Binding 5-hydroxyisourate hydrolase with an antibody Fv

The target was bacterial 5-hydroxyisourate hydrolase, an enzyme of uric acid breakdown. Its binding site spanned several strands and their neighbouring loops.

Target sequence: MISTHILDTTKGVAAKGVAVTLEKQEGASWTKIGSDKTNADGRIVFDCPKVAGVYRLTFMVEDYFKGEEHFFMNTPIIFNIKNTERKYHVPMLLNPYGYSTYRGT

Starting Fv: VH: EVQLVQSGAEVKKPGASVKVSCKASGYTHRYVLFHWVRQAPGQGLEWIGGILQVLREAKYRRKFQGRVTMTADTSTSTVYMELSSLRSEDTAVYYCTRTAVLDDDFEDNYWGQGTLVTVSS VL: DVQVTQSPSSLSASVGDRVTITCRSSQSLEEGQILRTISWYLHKPGKAPQLLIYGTKNRASGVPDRFSGSGSGTDFTLTISSLQPEDFATYYCLQEGLWSWTFGQGTKVEIK

Here is the predicted structure of the unmutated complex.
């Protein structure tokens, strides 16, 4: 299970309605696992196979900031899963000119 | 374990500035917000503002806007609060405290020991 | 701006008494609003504030089970089921958001 939680730090609110796509690398290409939008709490939980490998979350932050000055386009985050027996949480702290992401608990 | 150690007591004259430091030790790489809170003699706790180092954001209670600046030095794991144009009513114990920004799994219960700032003529 | 009002401002009690402190927020806290919560702190002179309750009802690590929190909407309560000698202190509720912390004015609990 892979999850995310997005916080709009400038507004001090959960980032609702951000589209996020989860993909798994297979050879030289990416296979889509799921796509969803963050809920009112800024959260998505992806139901994904218990398969080790390289995954990519793409955060569609451009559309979230549409109509506001911002710097980043959509932001892909690539990570490796070796232990398939744990949950993975990949949150994002987001403002118009910066973001930070990390492996949560 | 995280520990927050603040700089020592200060005595200042009205109109001066003070800069209080708060050095974090232990696990300091968490994505956290530092807050500053004060208590004047005979008064309750009062929030001053906070700083989010990873995104270089700081916000202040409106009462302090224009007189307070909060900064961070990631190389020394230290956050600072500078309060200018000091008045006698700024005499207080100043605390730094830390919270997790995304509260998925953990409470945050780390406070500095407090720094007494005395403003007198 | 959020206003937070505690009641009472002070009280006298004996060891073993049940103590209830209330906190009222000027804005309703809706279910599922994870960025605006109520916390309770204990504060003794010469010491840093100590977290007792976070998220309205969750007891912080190491806090005895005689402390409990409850409430919803605008009204919140800290209860001490059987007051102990170490519990004589000032108690604060806090309505916290990411960039907005509002403390109640405090409740001083004194020995009778």
């Amino acid at each position: 299970m892979i999850s995310t939680h997005i916080l709009d730090t400038t507004k001090g609110v959960a980032a609702k309605g951000v589209a996020v796509t989860l993909e798994k690398q297979e050879g030289a290409s990416w296979t889509k696992i799921g796509s969803d939008k963050t809920n009112a709490d800024g959260r998505i939980v992806f139901d994904c196979p218990k398969v080790a490998g390289v995954y990519r979350l793409t955060f569609m932050v451009e559309d979230y900031f549409k109509g506001e000055e911002h710097f980043f386009m959509n932001t892909p985050i690539i990570f490796n899963i070796k232990n398939t027996e744990r949950k993975y949480h990949v949150p994002m702290l987001l403002n118009p000119y910066g973001y930070s992401t990390y492996r949560g608990t | 374990e995280v520990q927050l150690v603040q700089s020592g007591a200060e005595v200042k004259k009205p109109g001066a500035s003070v800069k209080v430091s708060c050095k974090a030790s232990g696990y300091t790489h968490r994505y956290v917000l530092f807050h500053w809170v004060r208590q004047a003699p005979g008064q309750g706790l009062e929030w001053i503002g906070g700083i989010l180092q990873v995104l270089r954001e700081a916000k202040y209670r409106r009462k302090f806007q224009g007189r307070v600046t909060m900064t961070a030095d990631t190389s020394t794991s230290t956050v600072y609060m500078e309060l200018s144009s000091l008045r006698s009513e700024d005499t207080a114990v100043y605390y730094c405290t830390r919270t997790a920004v995304l509260d998925d799994d953990f409470e945050d219960n780390y406070w500095g020991q407090g720094t007494l700032v005395t403003v007198s003529s | 701006d959020v206003q937070v009002t505690q009641s009472p401002s002070s009280l006298s009690a004996s060891v073993g008494d049940r103590v209830t402190i209330t906190c009222r927020s000027s804005q309703s806290l809706e279910e599922g609003q994870i960025l605006r919560t109520i916390s309770w702190y204990l504060h003794k002179p010469g010491k840093a504030p100590q977290l007792l309750i976070y998220g309205t009802k969750n007891r912080a690590s190491g806090v005895p089970d005689r402390f409990s929190g409850s409430g919803s909407g605008t009204d919140f309560t800290l209860t001490i089921s059987s007051l102990q000698p170490e519990d004589f202190a000032t108690y604060y509720c806090l309505q916290e958001g990411l960039w907005s912390w509002t403390f109640g004015q405090g409740t001083k609990v004194e020995i009778k």

All structures and binding effects described here were computed, and experiments would be needed to confirm them. Residues are numbered sequentially along each chain, and the antibody's are marked VH or VL.

The target offered a hydrophobic patch at L7, P91 and L93, with Y102 nearby, and two polar groups, T9, T10 and N95 in one and H5, R43 and H89 in the other. In the starting design, the first lead, CDR-H2 met the threonines, while CDR-H3 covered the patch and reached the second group.

The first mutant, VH Y31P, was predicted to bind far more tightly than the start. Proline kept the tyrosine's contacts with target L93 and Y102. Its CDR-H1 neighbour VH R30 now lay against target Y102, which VH L102 no longer touched, and VH E57 added a hydrogen bond to the backbone of target T10. Proline restricts the backbone, so it may have held the loop in a shape suited to this surface. This mutant became the current lead.

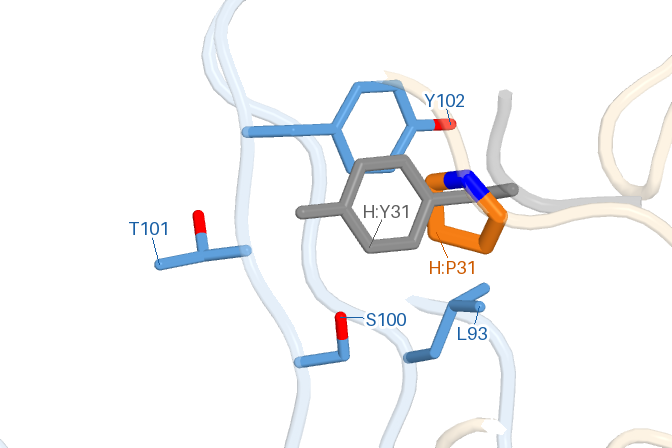
VH Y31P beside target L93, S100 and Y102, with the old side chain in gray, the new one in orange and target residues in blue. Throughout, dashed lines are the polar contacts of just the one model drawn; the description keeps to bonds found in a majority of the models.

VH E57Q + VH D104E + VL L35Y scored above the current lead. VH Q57 hydrogen-bonded to target T9 and N95, where the glutamate had bonded to T9 and T10. VH E104, one carbon longer than aspartate, kept the salt bridge to target R43 and reached H5 and H89 with hydrogen bonds. VL Y35 gave up the leucine's contacts with target L7, V13 and A14. No single swap could be credited, and all three were carried forward.

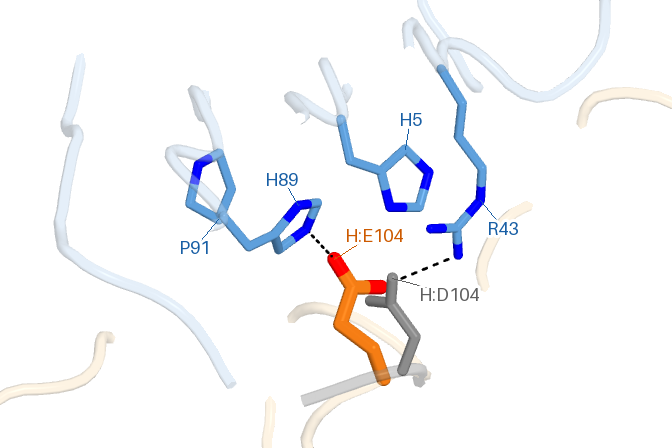
VH D104E with target H5, R43, H89 and P91.

With VH P31I, predicted binding was much weaker. Isoleucine still touched target L93 and Y102, but that tyrosine lost its contact with VH R30 and its hydrogen bond with VH D105. A hydrophobic side chain alone was apparently not enough here, and proline stayed.

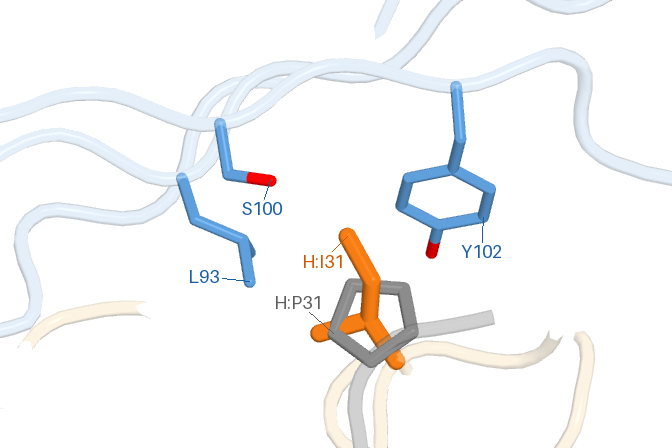
VH P31I with target L93, S100 and Y102.

VL I34E scored level with the current lead and was not kept. Isoleucine had rested on target A14, whereas glutamate only grazed G12 and V13. A new backbone hydrogen bond between VL Y35 and target G12 may have offset the loss.

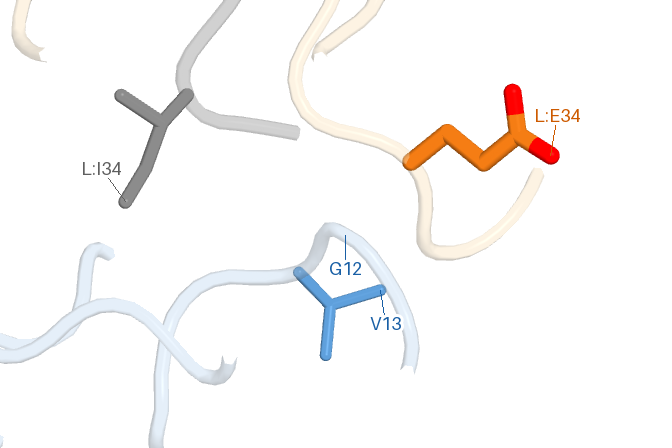
VL I34E near target G12 and V13, with the old binder laid onto the new pose.

The VH D105H mutant was predicted to bind more weakly. Aspartate had hydrogen-bonded to target Y102 and T105, and histidine held only T105. Next door, VH E104 lost its bond to target H5 and its packing against H89, suggesting that the ring disturbed a shared polar network. Aspartate was retained.

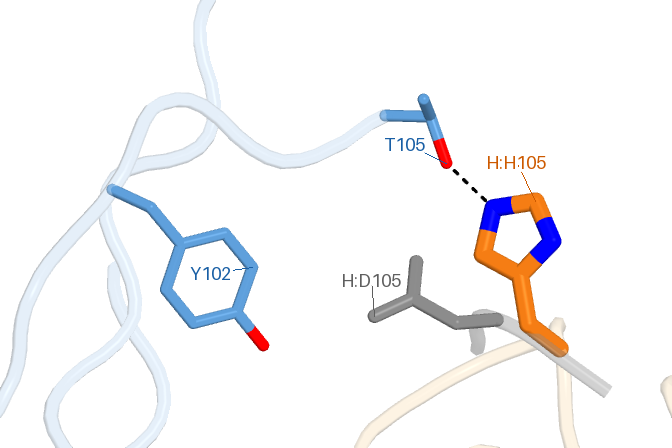
VH D105H with target Y102 and T105.

VH L55F scored below the current lead. This CDR-H2 leucine sat among target T9, L93, G98 and Y99. Phenylalanine touched the same residues plus N95 and S100, but VH Q57 lost its hydrogen bond to target N95. The ring probably crowded that polar contact, so wider coverage did not pay, and the swap was dropped.

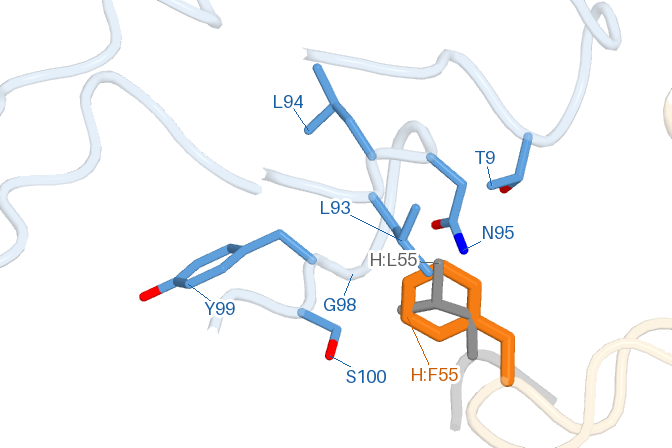
VH L55F among target T9, L93, N95, G98, Y99 and S100.

For VH L55K, predicted binding was far weaker, and leucine again stayed. The mutant could not be placed reliably on the target, so its contacts were unknown. A plausible cause was the cost of taking a charged group out of water and into the snug space that leucine had filled.

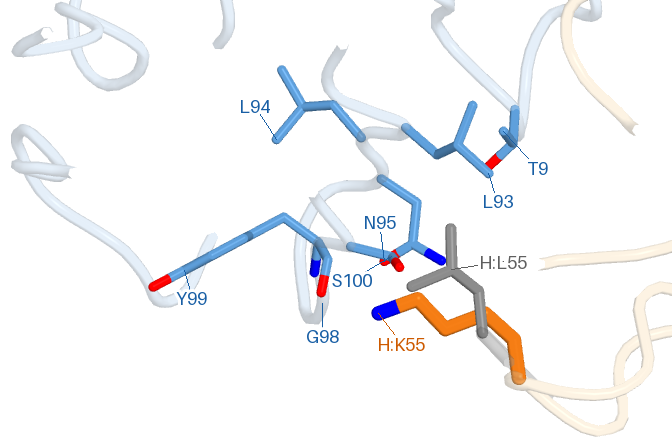
VH L55K laid onto the earlier design's pose, near target T9, L93, G98 and Y99.

VH V101I + VH L102P + VL I34N was predicted to bind more weakly than the current lead. VH I101 met target L93 as valine had, but VH P102 lost the leucine's hold on target L7, P91 and L93. VL N34 left target A14 and only brushed V13. Although a few contacts formed elsewhere, VH E104 lost its bonds to target H5, R43 and H89. Proline may have reshaped CDR-H3, though its effect was not isolated. None of these swaps was kept.

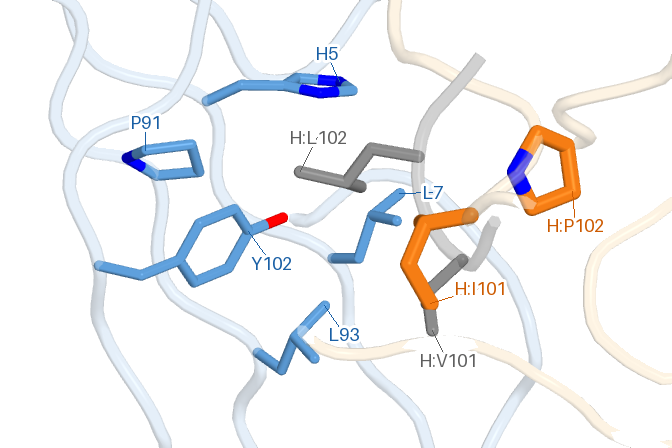
VH L102P and VH V101I with target H5, L7, P91, L93 and Y102.

VH L102F + VH E104T + VL E31K scored below the current lead and was set aside. Phenylalanine preserved the leucine's contacts and added target H5, while VL position 31 made no lasting contact before or after. Threonine, short and uncharged, lost the glutamate's links to target H5, R43 and H89, which seemed the likeliest source of the decline.

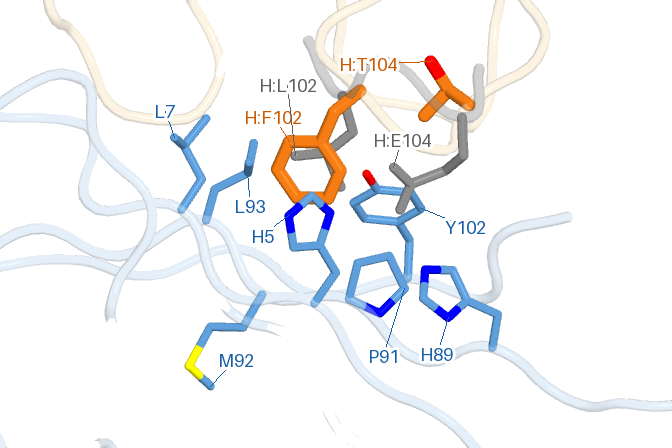
VH L102F and VH E104T with target H5, L7, H89, P91 and L93.

With VH D103P, predicted binding was stronger. The aspartate's salt bridge to target R43 disappeared, and proline made no persistent contact of its own. However, VH D105 gained a hydrogen bond to the backbone of target T105, and VL I34 reached target V13. Proline perhaps steadied CDR-H3 between its contacting residues, while VH E104 still supplied a partner for the arginine. This mutant became the current lead.

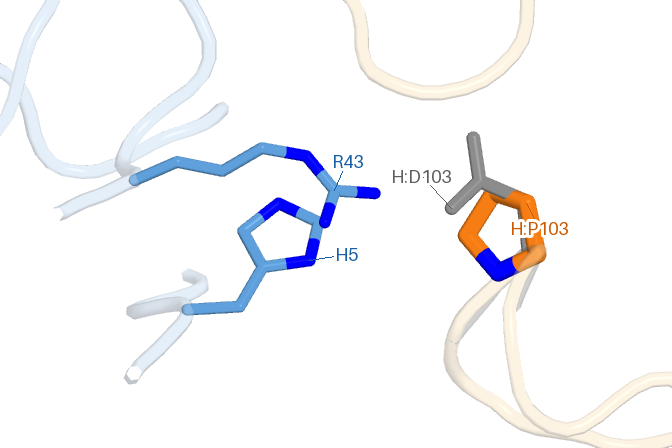
VH D103P with target H5 and R43.

VH R30G + VH L55F + VH L102F scored far below that lead. Glycine lost the arginine's hydrogen bond to target T105 and most of its contact with Y102. Both phenylalanines touched more of the target, and VH H29 and VH D105 gained contacts. Yet VH Q57 lost bonds to target N95 and the T9 backbone, and VH V54 left target S100. Crowding in CDR-H2 may have compounded the loss of the arginine, and the combination was discarded.

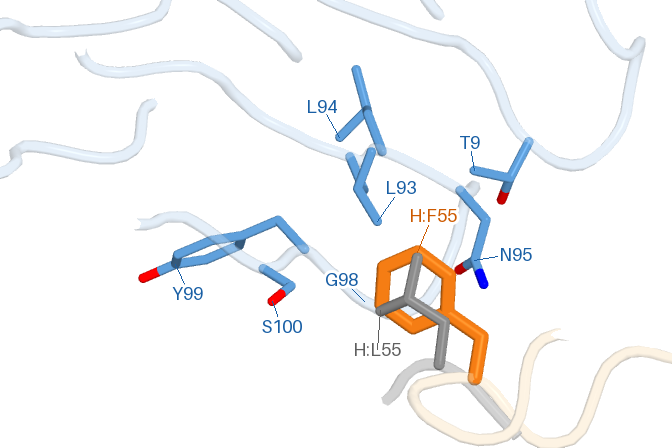
VH L55F with target T9, L93, N95, G98, Y99 and S100.

VH H29S left predicted binding about the same. Histidine had only skimmed target Y102 and R103, and serine made no steady contact, as might be expected of a position on the rim. VL I34 slipped off target V13 at no evident cost. The current lead was unchanged.

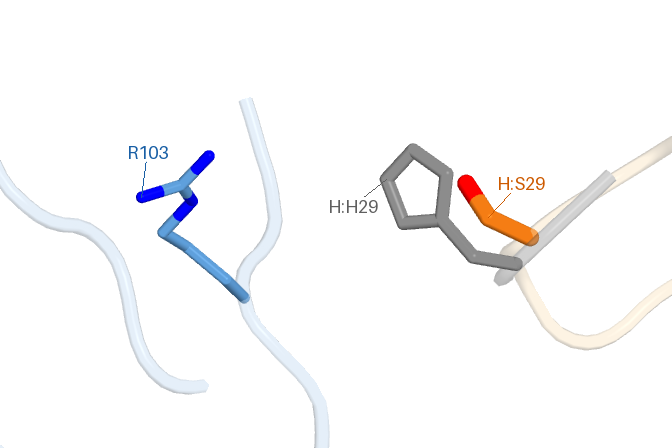
VH H29S near target R103.

The VH E104A mutant was predicted to bind more weakly. Alanine could form neither the hydrogen bonds to target H5 and H89 nor the salt bridge to R43, and VH D105 lost its bond to the backbone of target T105. This single swap isolated the value of the glutamate, which the threonine mutant had only suggested. Glutamate stayed.

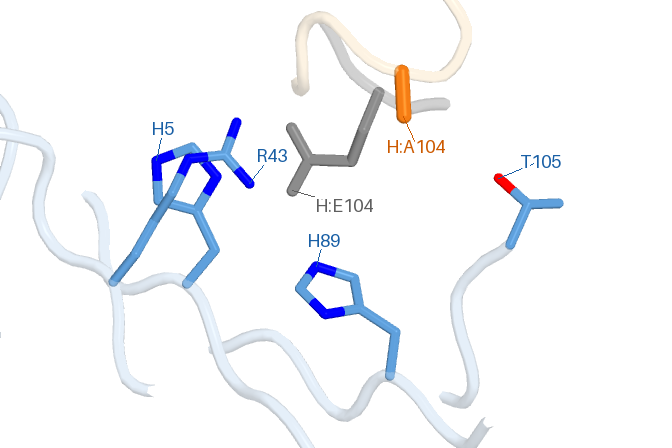
VH E104A with target H5, R43, H89 and T105.

VH L102I scored below the current lead and was dropped. Leucine had spanned target H5, L7, P91 and L93, whereas isoleucine touched only P91. The bond from VH D105 to the target T105 backbone also went. The two side chains are equal in size, but isoleucine branches closer to the backbone, so shape probably made the difference.

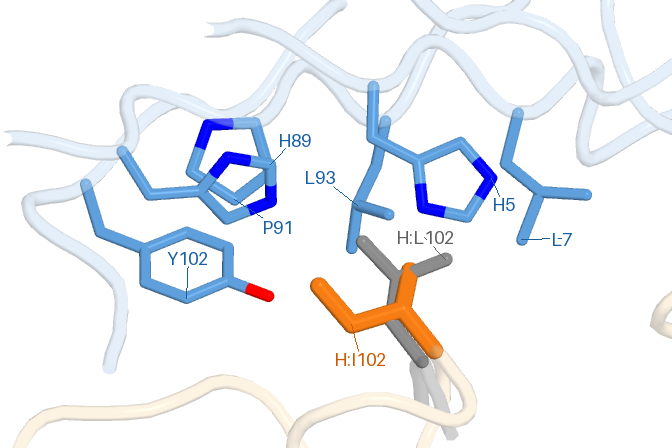
VH L102I with target H5, L7, P91 and L93.

Predicted binding for VH P31W was weaker. Tryptophan kept the contacts with target L93 and Y102 and added a hydrogen bond to S100. Despite further gains elsewhere, VH R30 came away from target Y102 and T105, and VH E104 stopped packing against target H89. Proline was retained. It was the only residue tried here that left VH R30 resting on target Y102, consistent with a role in shaping the loop.

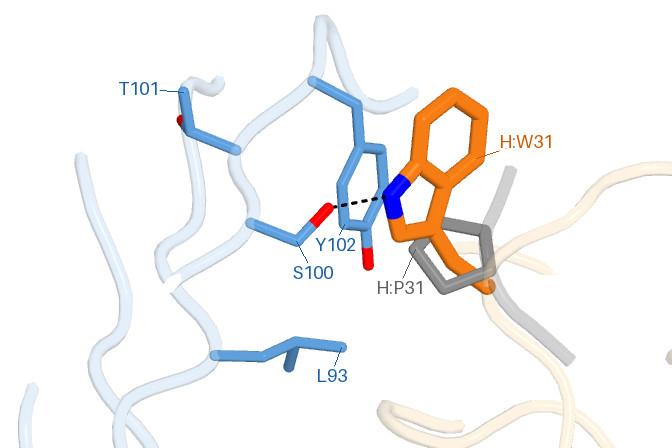
VH P31W with target L93, S100, T101 and Y102.

VH L55F + VH E104D + VL I34F was predicted to bind far more weakly and was not kept. As in every mutant carrying VH F55, the ring spread over more surface while VH Q57 lost its bond to target N95. The shorter VH D104 held target H5 and R43 but missed H89. VL F34 traded target V13 for H5 and D41. The polar losses may have added up, though each swap's share was unknown.

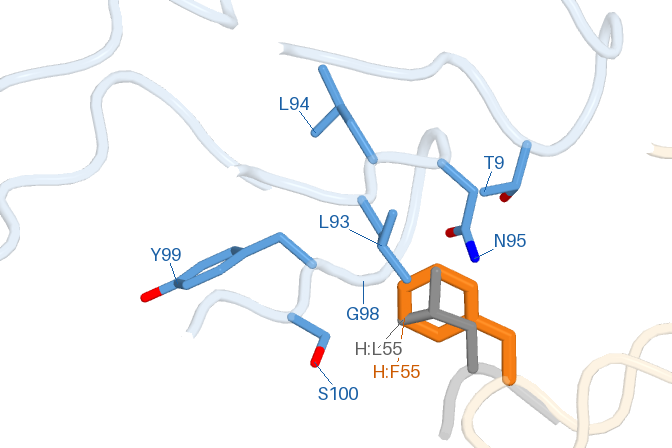
VH L55F beside target T9, L93, N95, G98, Y99 and S100.

The best design overall carried VH Y31P + VH E57Q + VH D103P + VH D104E + VL L35Y. It was predicted to bind far more tightly than the start, and its interface was modelled with confidence.

Final Fv: VH: EVQLVQSGAEVKKPGASVKVSCKASGYTHRPVLFHWVRQAPGQGLEWIGGILQVLRQAKYRRKFQGRVTMTADTSTSTVYMELSSLRSEDTAVYYCTRTAVLPEDFEDNYWGQGTLVTVSS VL: DVQVTQSPSSLSASVGDRVTITCRSSQSLEEGQIYRTISWYLHKPGKAPQLLIYGTKNRASGVPDRFSGSGSGTDFTLTISSLQPEDFATYYCLQEGLWSWTFGQGTKVEIK

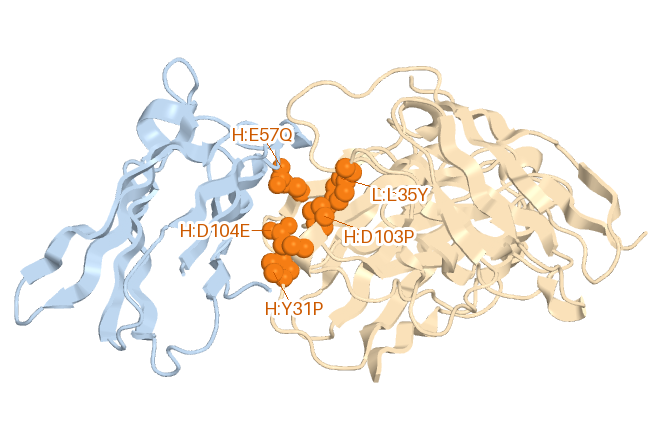
The whole final complex, with the target in pale blue, the binder in pale orange and the side chains that differ from the start as orange spheres.

For this target, the predictions favored leucine at VH 55 and VH 102, the first against target T9, L93, G98 and Y99, and the second across H5, L7, P91 and L93. Around them they favored polar side chains of the right reach: glutamate at VH 104 for target H5, R43 and H89, and aspartate at VH 105 for target Y102 and T105. Glutamine at VH 57 and arginine at VH 30 also made hydrogen bonds, though neither was tested alone. Proline was favored at VH 31 and VH 103, probably for loop shape, while VH 29 and VL 34 each tolerated a polar swap. The predictions argued against a ring or a positive charge at VH 55, isoleucine or probably proline at VH 102, a short neutral residue at VH 104, and added bulk that cost a neighbour its hydrogen bonds.